Client: The target is odorant binding protein 35 from Cylas formicarius. What is the site like?

Consultant: It is mostly helices and loops near the N-terminus, mixing hydrophobic side chains with polar ones. All structures and outcomes here are computed rather than measured, so real binding may differ.

Client: The target sequence is: MKYIIVLAATLAYATGAPVYTQEILDVHFACQNITEYFVPQTVFAQLEFQKVPPSDVDIPDNFDDHMFCMYSGLGFESDSGELDLAVAADKLKTLFVDPNNSAAIVSECAAPTQGLQDPVEVAGIFYFCTLPLYA

The starting nanobody, numbered sequentially along its chain, is: QVQLQESGGGLVQPGGSLRLSCAASGRTDDILYMSWFRQAPGKEREFVAVAFFSYDVAFYADSVQGRFTVSRDDAKNTVYLQMNSLKPEDTAVYYCAITTEETADGGGAYWGQGTQVTVSA

Does L to Q at position 32, with V to I at position 50, weaken or strengthen its grip?

Consultant: It greatly weakens the predicted grip. Binder L32 in CDR1 rests against target Q22, while binder V50 in CDR2 grazes target F49. The variant has no reliable placement, so its contacts are unknown, and neither substitution can be blamed alone.

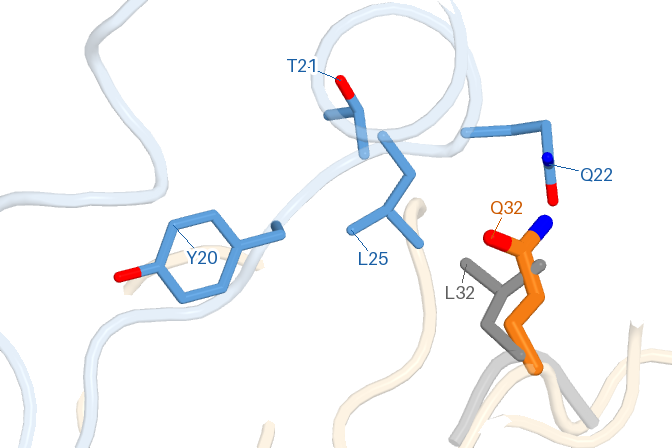
L to Q at position 32 is overlaid on the earlier pose near target Q22 and L25, with the old side chain gray, the new orange and target residues blue. Each close-up shows one of several predicted models, with close polar atoms joined by dashes; the discussion ignores those that don't recur across predictions.

Client: After D to G at position 105 and G to P at position 108, does binding go down?

Consultant: Yes, predicted binding falls sharply. These CDR3 positions originally just brush target T94 and V19, respectively. No dependable pose emerges afterwards, perhaps because both substitutions alter backbone flexibility.

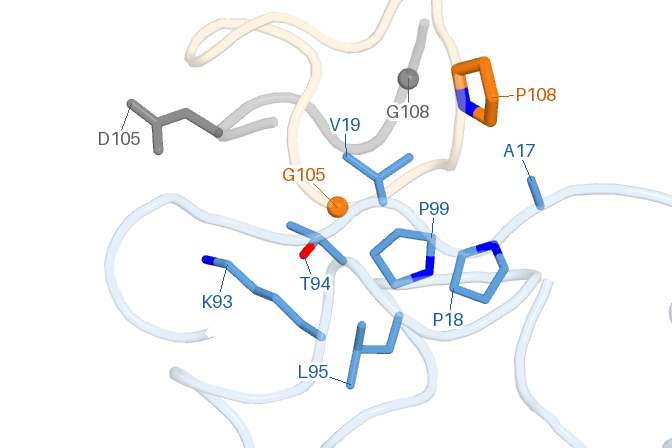
D to G at position 105 and G to P at position 108 are overlaid on the earlier pose near target V19 and T94.

Client: What is the net effect of Y to G at position 55 with A to V at position 104?

Consultant: A large predicted loss. Binder Y55 in CDR2 lies against target L25 and F29 and hydrogen-bonds to D26, while binder A104 meets target T21. The new contacts are uncertain. Losing the ring is a plausible cause, though this step does not isolate it.

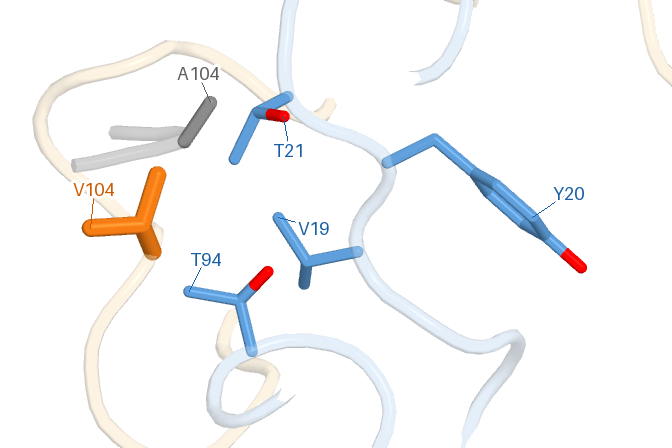
A to V at position 104 is shown near target T21 and T94.

Client: How would Y to F at position 33 change engagement?

Consultant: It weakens modelled engagement greatly. Binder Y33 in CDR1 nestles against target Y20 and L25 and hydrogen-bonds to the Y20 backbone. Phenylalanine keeps the ring, yet the variant cannot be placed reliably, suggesting that the hydroxyl matters.

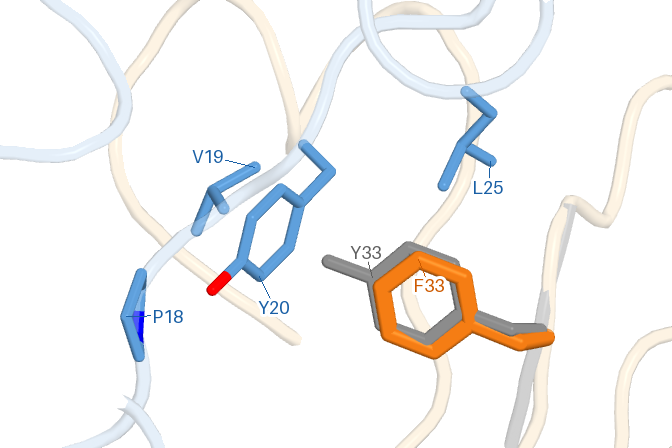
Y to F at position 33 is overlaid on the earlier pose near target Y20 and L25.

Client: What's the verdict on L to D at position 32 with S to N at position 54?

Consultant: Unfavourable, with far weaker binding expected. Binder L32 contacts target Q22, whereas binder S54 has no consistent partner. The new pose is unresolved, but putting a charge where leucine packs may be costly.

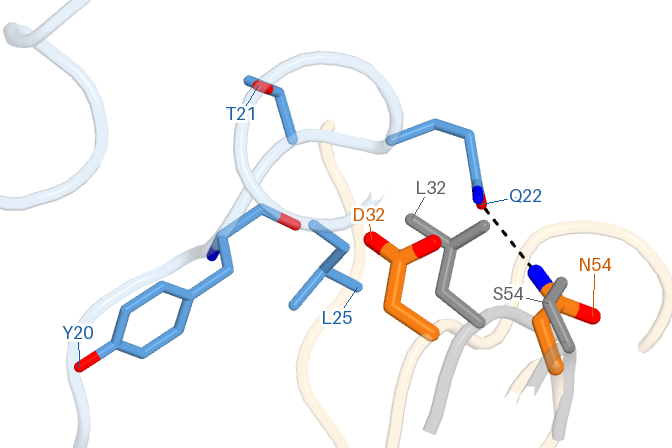
L to D at position 32 and S to N at position 54 are shown with target Q22 and L25.

Client: Does T to W at position 103, with G to M at position 108, weaken or strengthen the grip?

Consultant: It weakens the predicted grip severely. Both original residues skim target V19, and the variant finds no convincing pose. Such light contacts do not explain the loss.

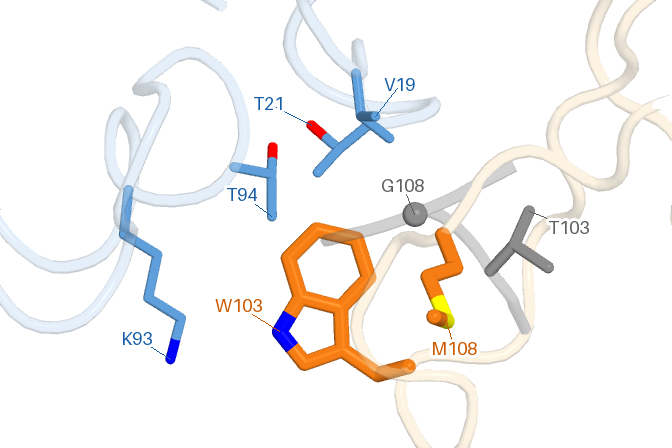
T to W at position 103 and G to M at position 108 are overlaid on the earlier pose near target V19 and T94.

Client: After E to G at position 102 and T to D at position 103, does binding drop?

Consultant: Yes, predicted binding drops, though less steeply than in the earlier steps. Binder E102 has no stable target contact, and binder T103 only grazes target V19. With the new placement uncertain, a change in CDR3 shape is just a guess.

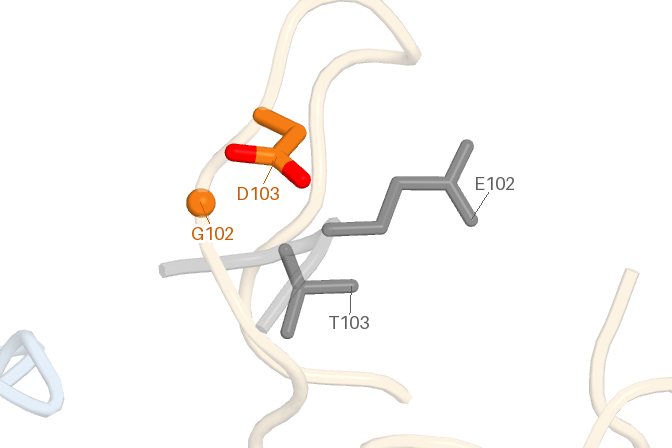
E to G at position 102 and T to D at position 103 are overlaid on the earlier pose.

Client: What is the net effect of Y to R at position 55?

Consultant: A large loss in computed binding. Tyrosine's contacts with target L25, D26 and F29 give way to an unresolved interface. Arginine could in principle pair with that aspartate, so the aromatic packing seems more valuable than an opposite charge.

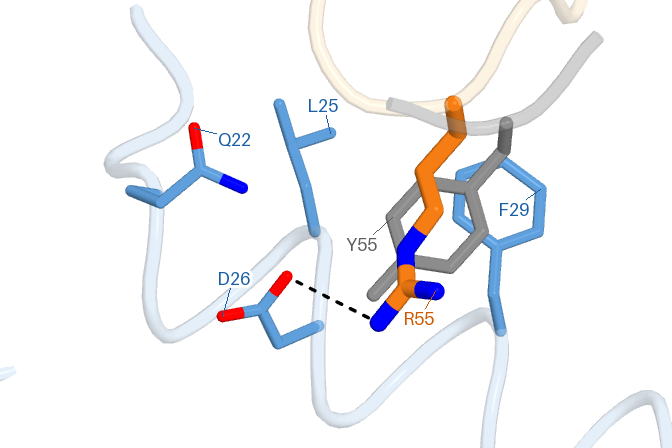
Y to R at position 55 is shown with target L25, D26 and F29.

Client: How would L to P at position 32 change engagement?

Consultant: It is expected to weaken engagement greatly. Leucine leans on target Q22, and no trustworthy pose remains with proline, which may both shorten the side chain's reach and distort CDR1 beside binder Y33.

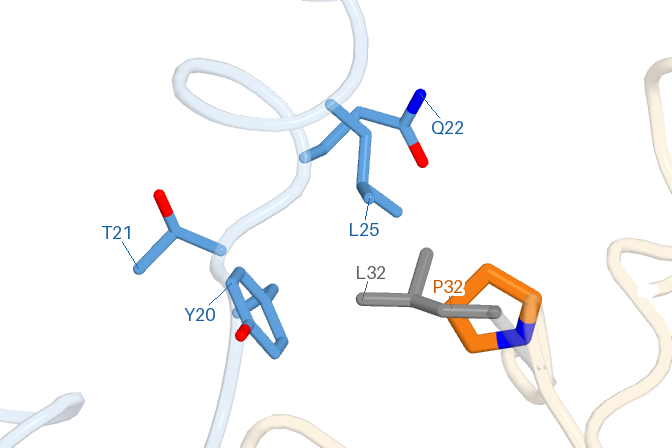
L to P at position 32 is overlaid on the earlier pose near target Y20 and Q22.

Client: What's the verdict on G to P at position 108 alone?

Consultant: Unfavourable, with much weaker predicted binding. Glycine makes only glancing contact with target V19, yet the proline variant has no settled placement. Proline's restricted backbone may not suit this part of CDR3.

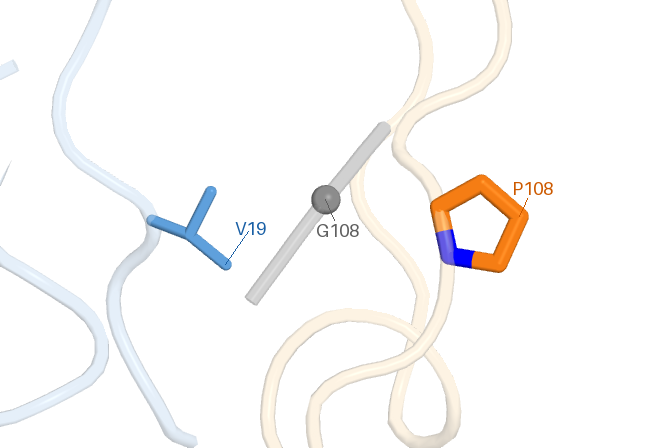
G to P at position 108 is overlaid on the earlier pose near target V19.

Client: Does F to L at position 52, with Y to V at position 55, weaken or strengthen the grip?

Consultant: It greatly weakens the modelled grip. Both binder rings cover target L25 and F29, and the tyrosine also bonds to target D26. The new contacts are unknown, but smaller aliphatic side chains probably cover this patch poorly.

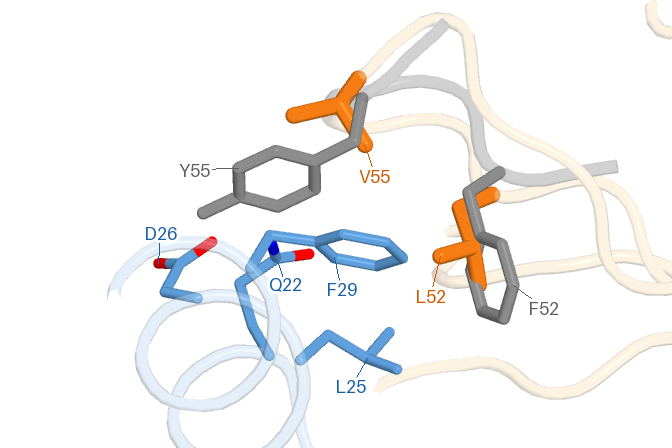
F to L at position 52 and Y to V at position 55 are shown with target L25, D26 and F29.

Client: After Y to T at position 33 and G to A at position 108, does binding go down?

Consultant: Yes, predicted binding falls steeply. The original residues meet target Y20 and L25, and lightly V19, respectively, while the variant lacks a reliable pose. Threonine is probably too short to replace tyrosine's hydrogen bond, though alanine may contribute. The starting nanobody remains the best design so far.

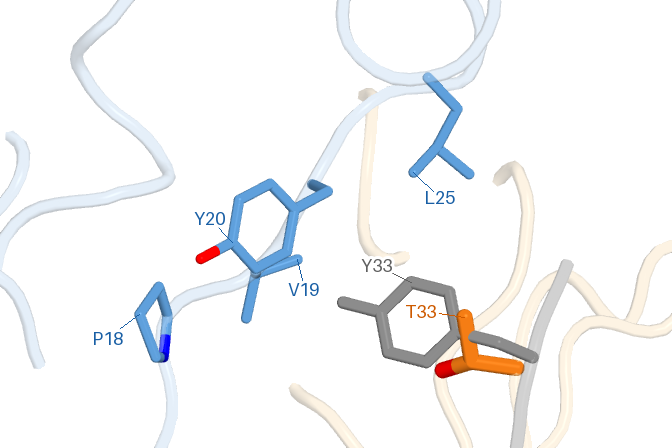
Y to T at position 33 is overlaid on the earlier pose near target Y20 and L25.

Client: What is the net effect of D to L at position 105 with G to Y at position 108?

Consultant: A net gain in predicted binding. Binder position 105 still only brushes target T94, but position 108 trades a faint contact with target V19 for packing against target Y13. The added aromatic surface may explain the gain, although removing aspartate's charge could also help. Both substitutions enter the best design so far.

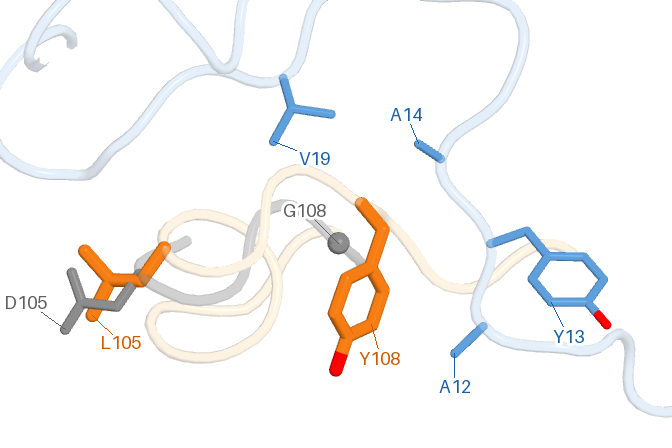
D to L at position 105 and G to Y at position 108 are shown with target Y13 and V19.

Client: How would F to T at position 59 change that design's engagement?

Consultant: It strengthens predicted engagement greatly. Binder F59 in CDR2 sits against target Q41, A45 and F49, whereas threonine meets target Q41 and T42. A small polar side chain may suit those polar neighbours and let the binder seat better. This substitution is carried forward too.

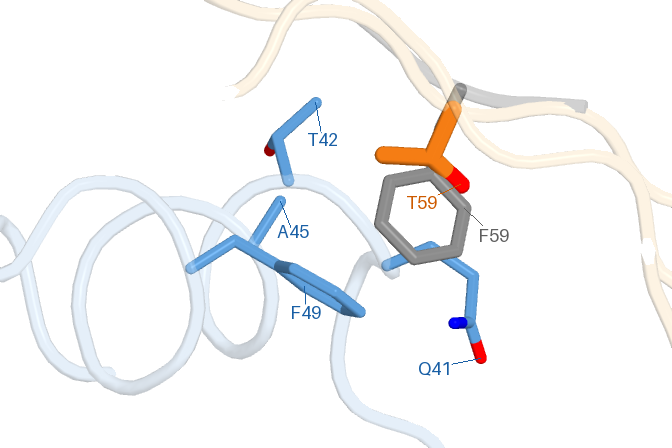
F to T at position 59 is shown with target Q41, T42, A45 and F49.

Client: What's the verdict on adding L to I at position 32 and G to P at position 107?

Consultant: Unfavourable, with far weaker binding expected than for the best design so far. Binder L32 contacts target Q22, and binder G107 skims target A12, Y13, V19 and T94. The variant cannot be placed with confidence. Isoleucine's branching or proline's rigidity could be responsible, and neither is kept.

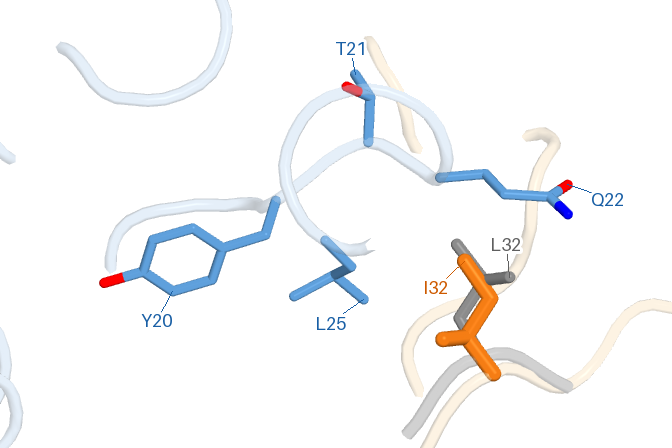
L to I at position 32 is overlaid on the earlier pose near target Q22 and L25.

Client: Which design is best overall?

Consultant: The one combining F to T at position 59, D to L at position 105 and G to Y at position 108. It is predicted to bind far better than the start, with a confidently modelled interface.

Its sequence is: QVQLQESGGGLVQPGGSLRLSCAASGRTDDILYMSWFRQAPGKEREFVAVAFFSYDVATYADSVQGRFTVSRDDAKNTVYLQMNSLKPEDTAVYYCAITTEETALGGYAYWGQGTQVTVSA

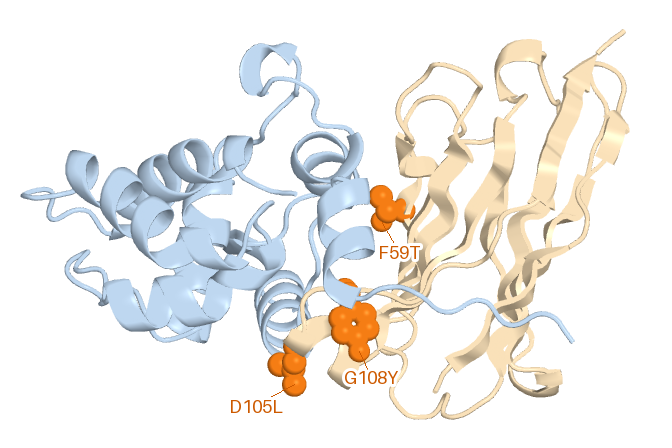
The whole final complex shows the target in pale blue and the binder in pale orange, with the substituted side chains as orange spheres.

Client: What does this target want from a binder?

Consultant: The predictions favour aromatics over target L25 and F29: binder F52 and Y55, with the latter also hydrogen-bonding to target D26. They favour tyrosine at binder position 33, bonding to the target Y20 backbone, and keeping binder L32 against target Q22. Position 59 does better with small, polar threonine than with phenylalanine.

In CDR3, they favour L105 and Y108 together, with that tyrosine lying against target A8 rather than Y13 in the final model. The framework also makes contacts, untested by substitution: binder F37 and F47 meet target F49, binder W111 meets target L11 and T15, and binder D62 hydrogen-bonds to target Q46 and Q50.

They argue against removing the hydroxyl at binder position 33, replacing the ring at 55, or putting proline at 32 or 108.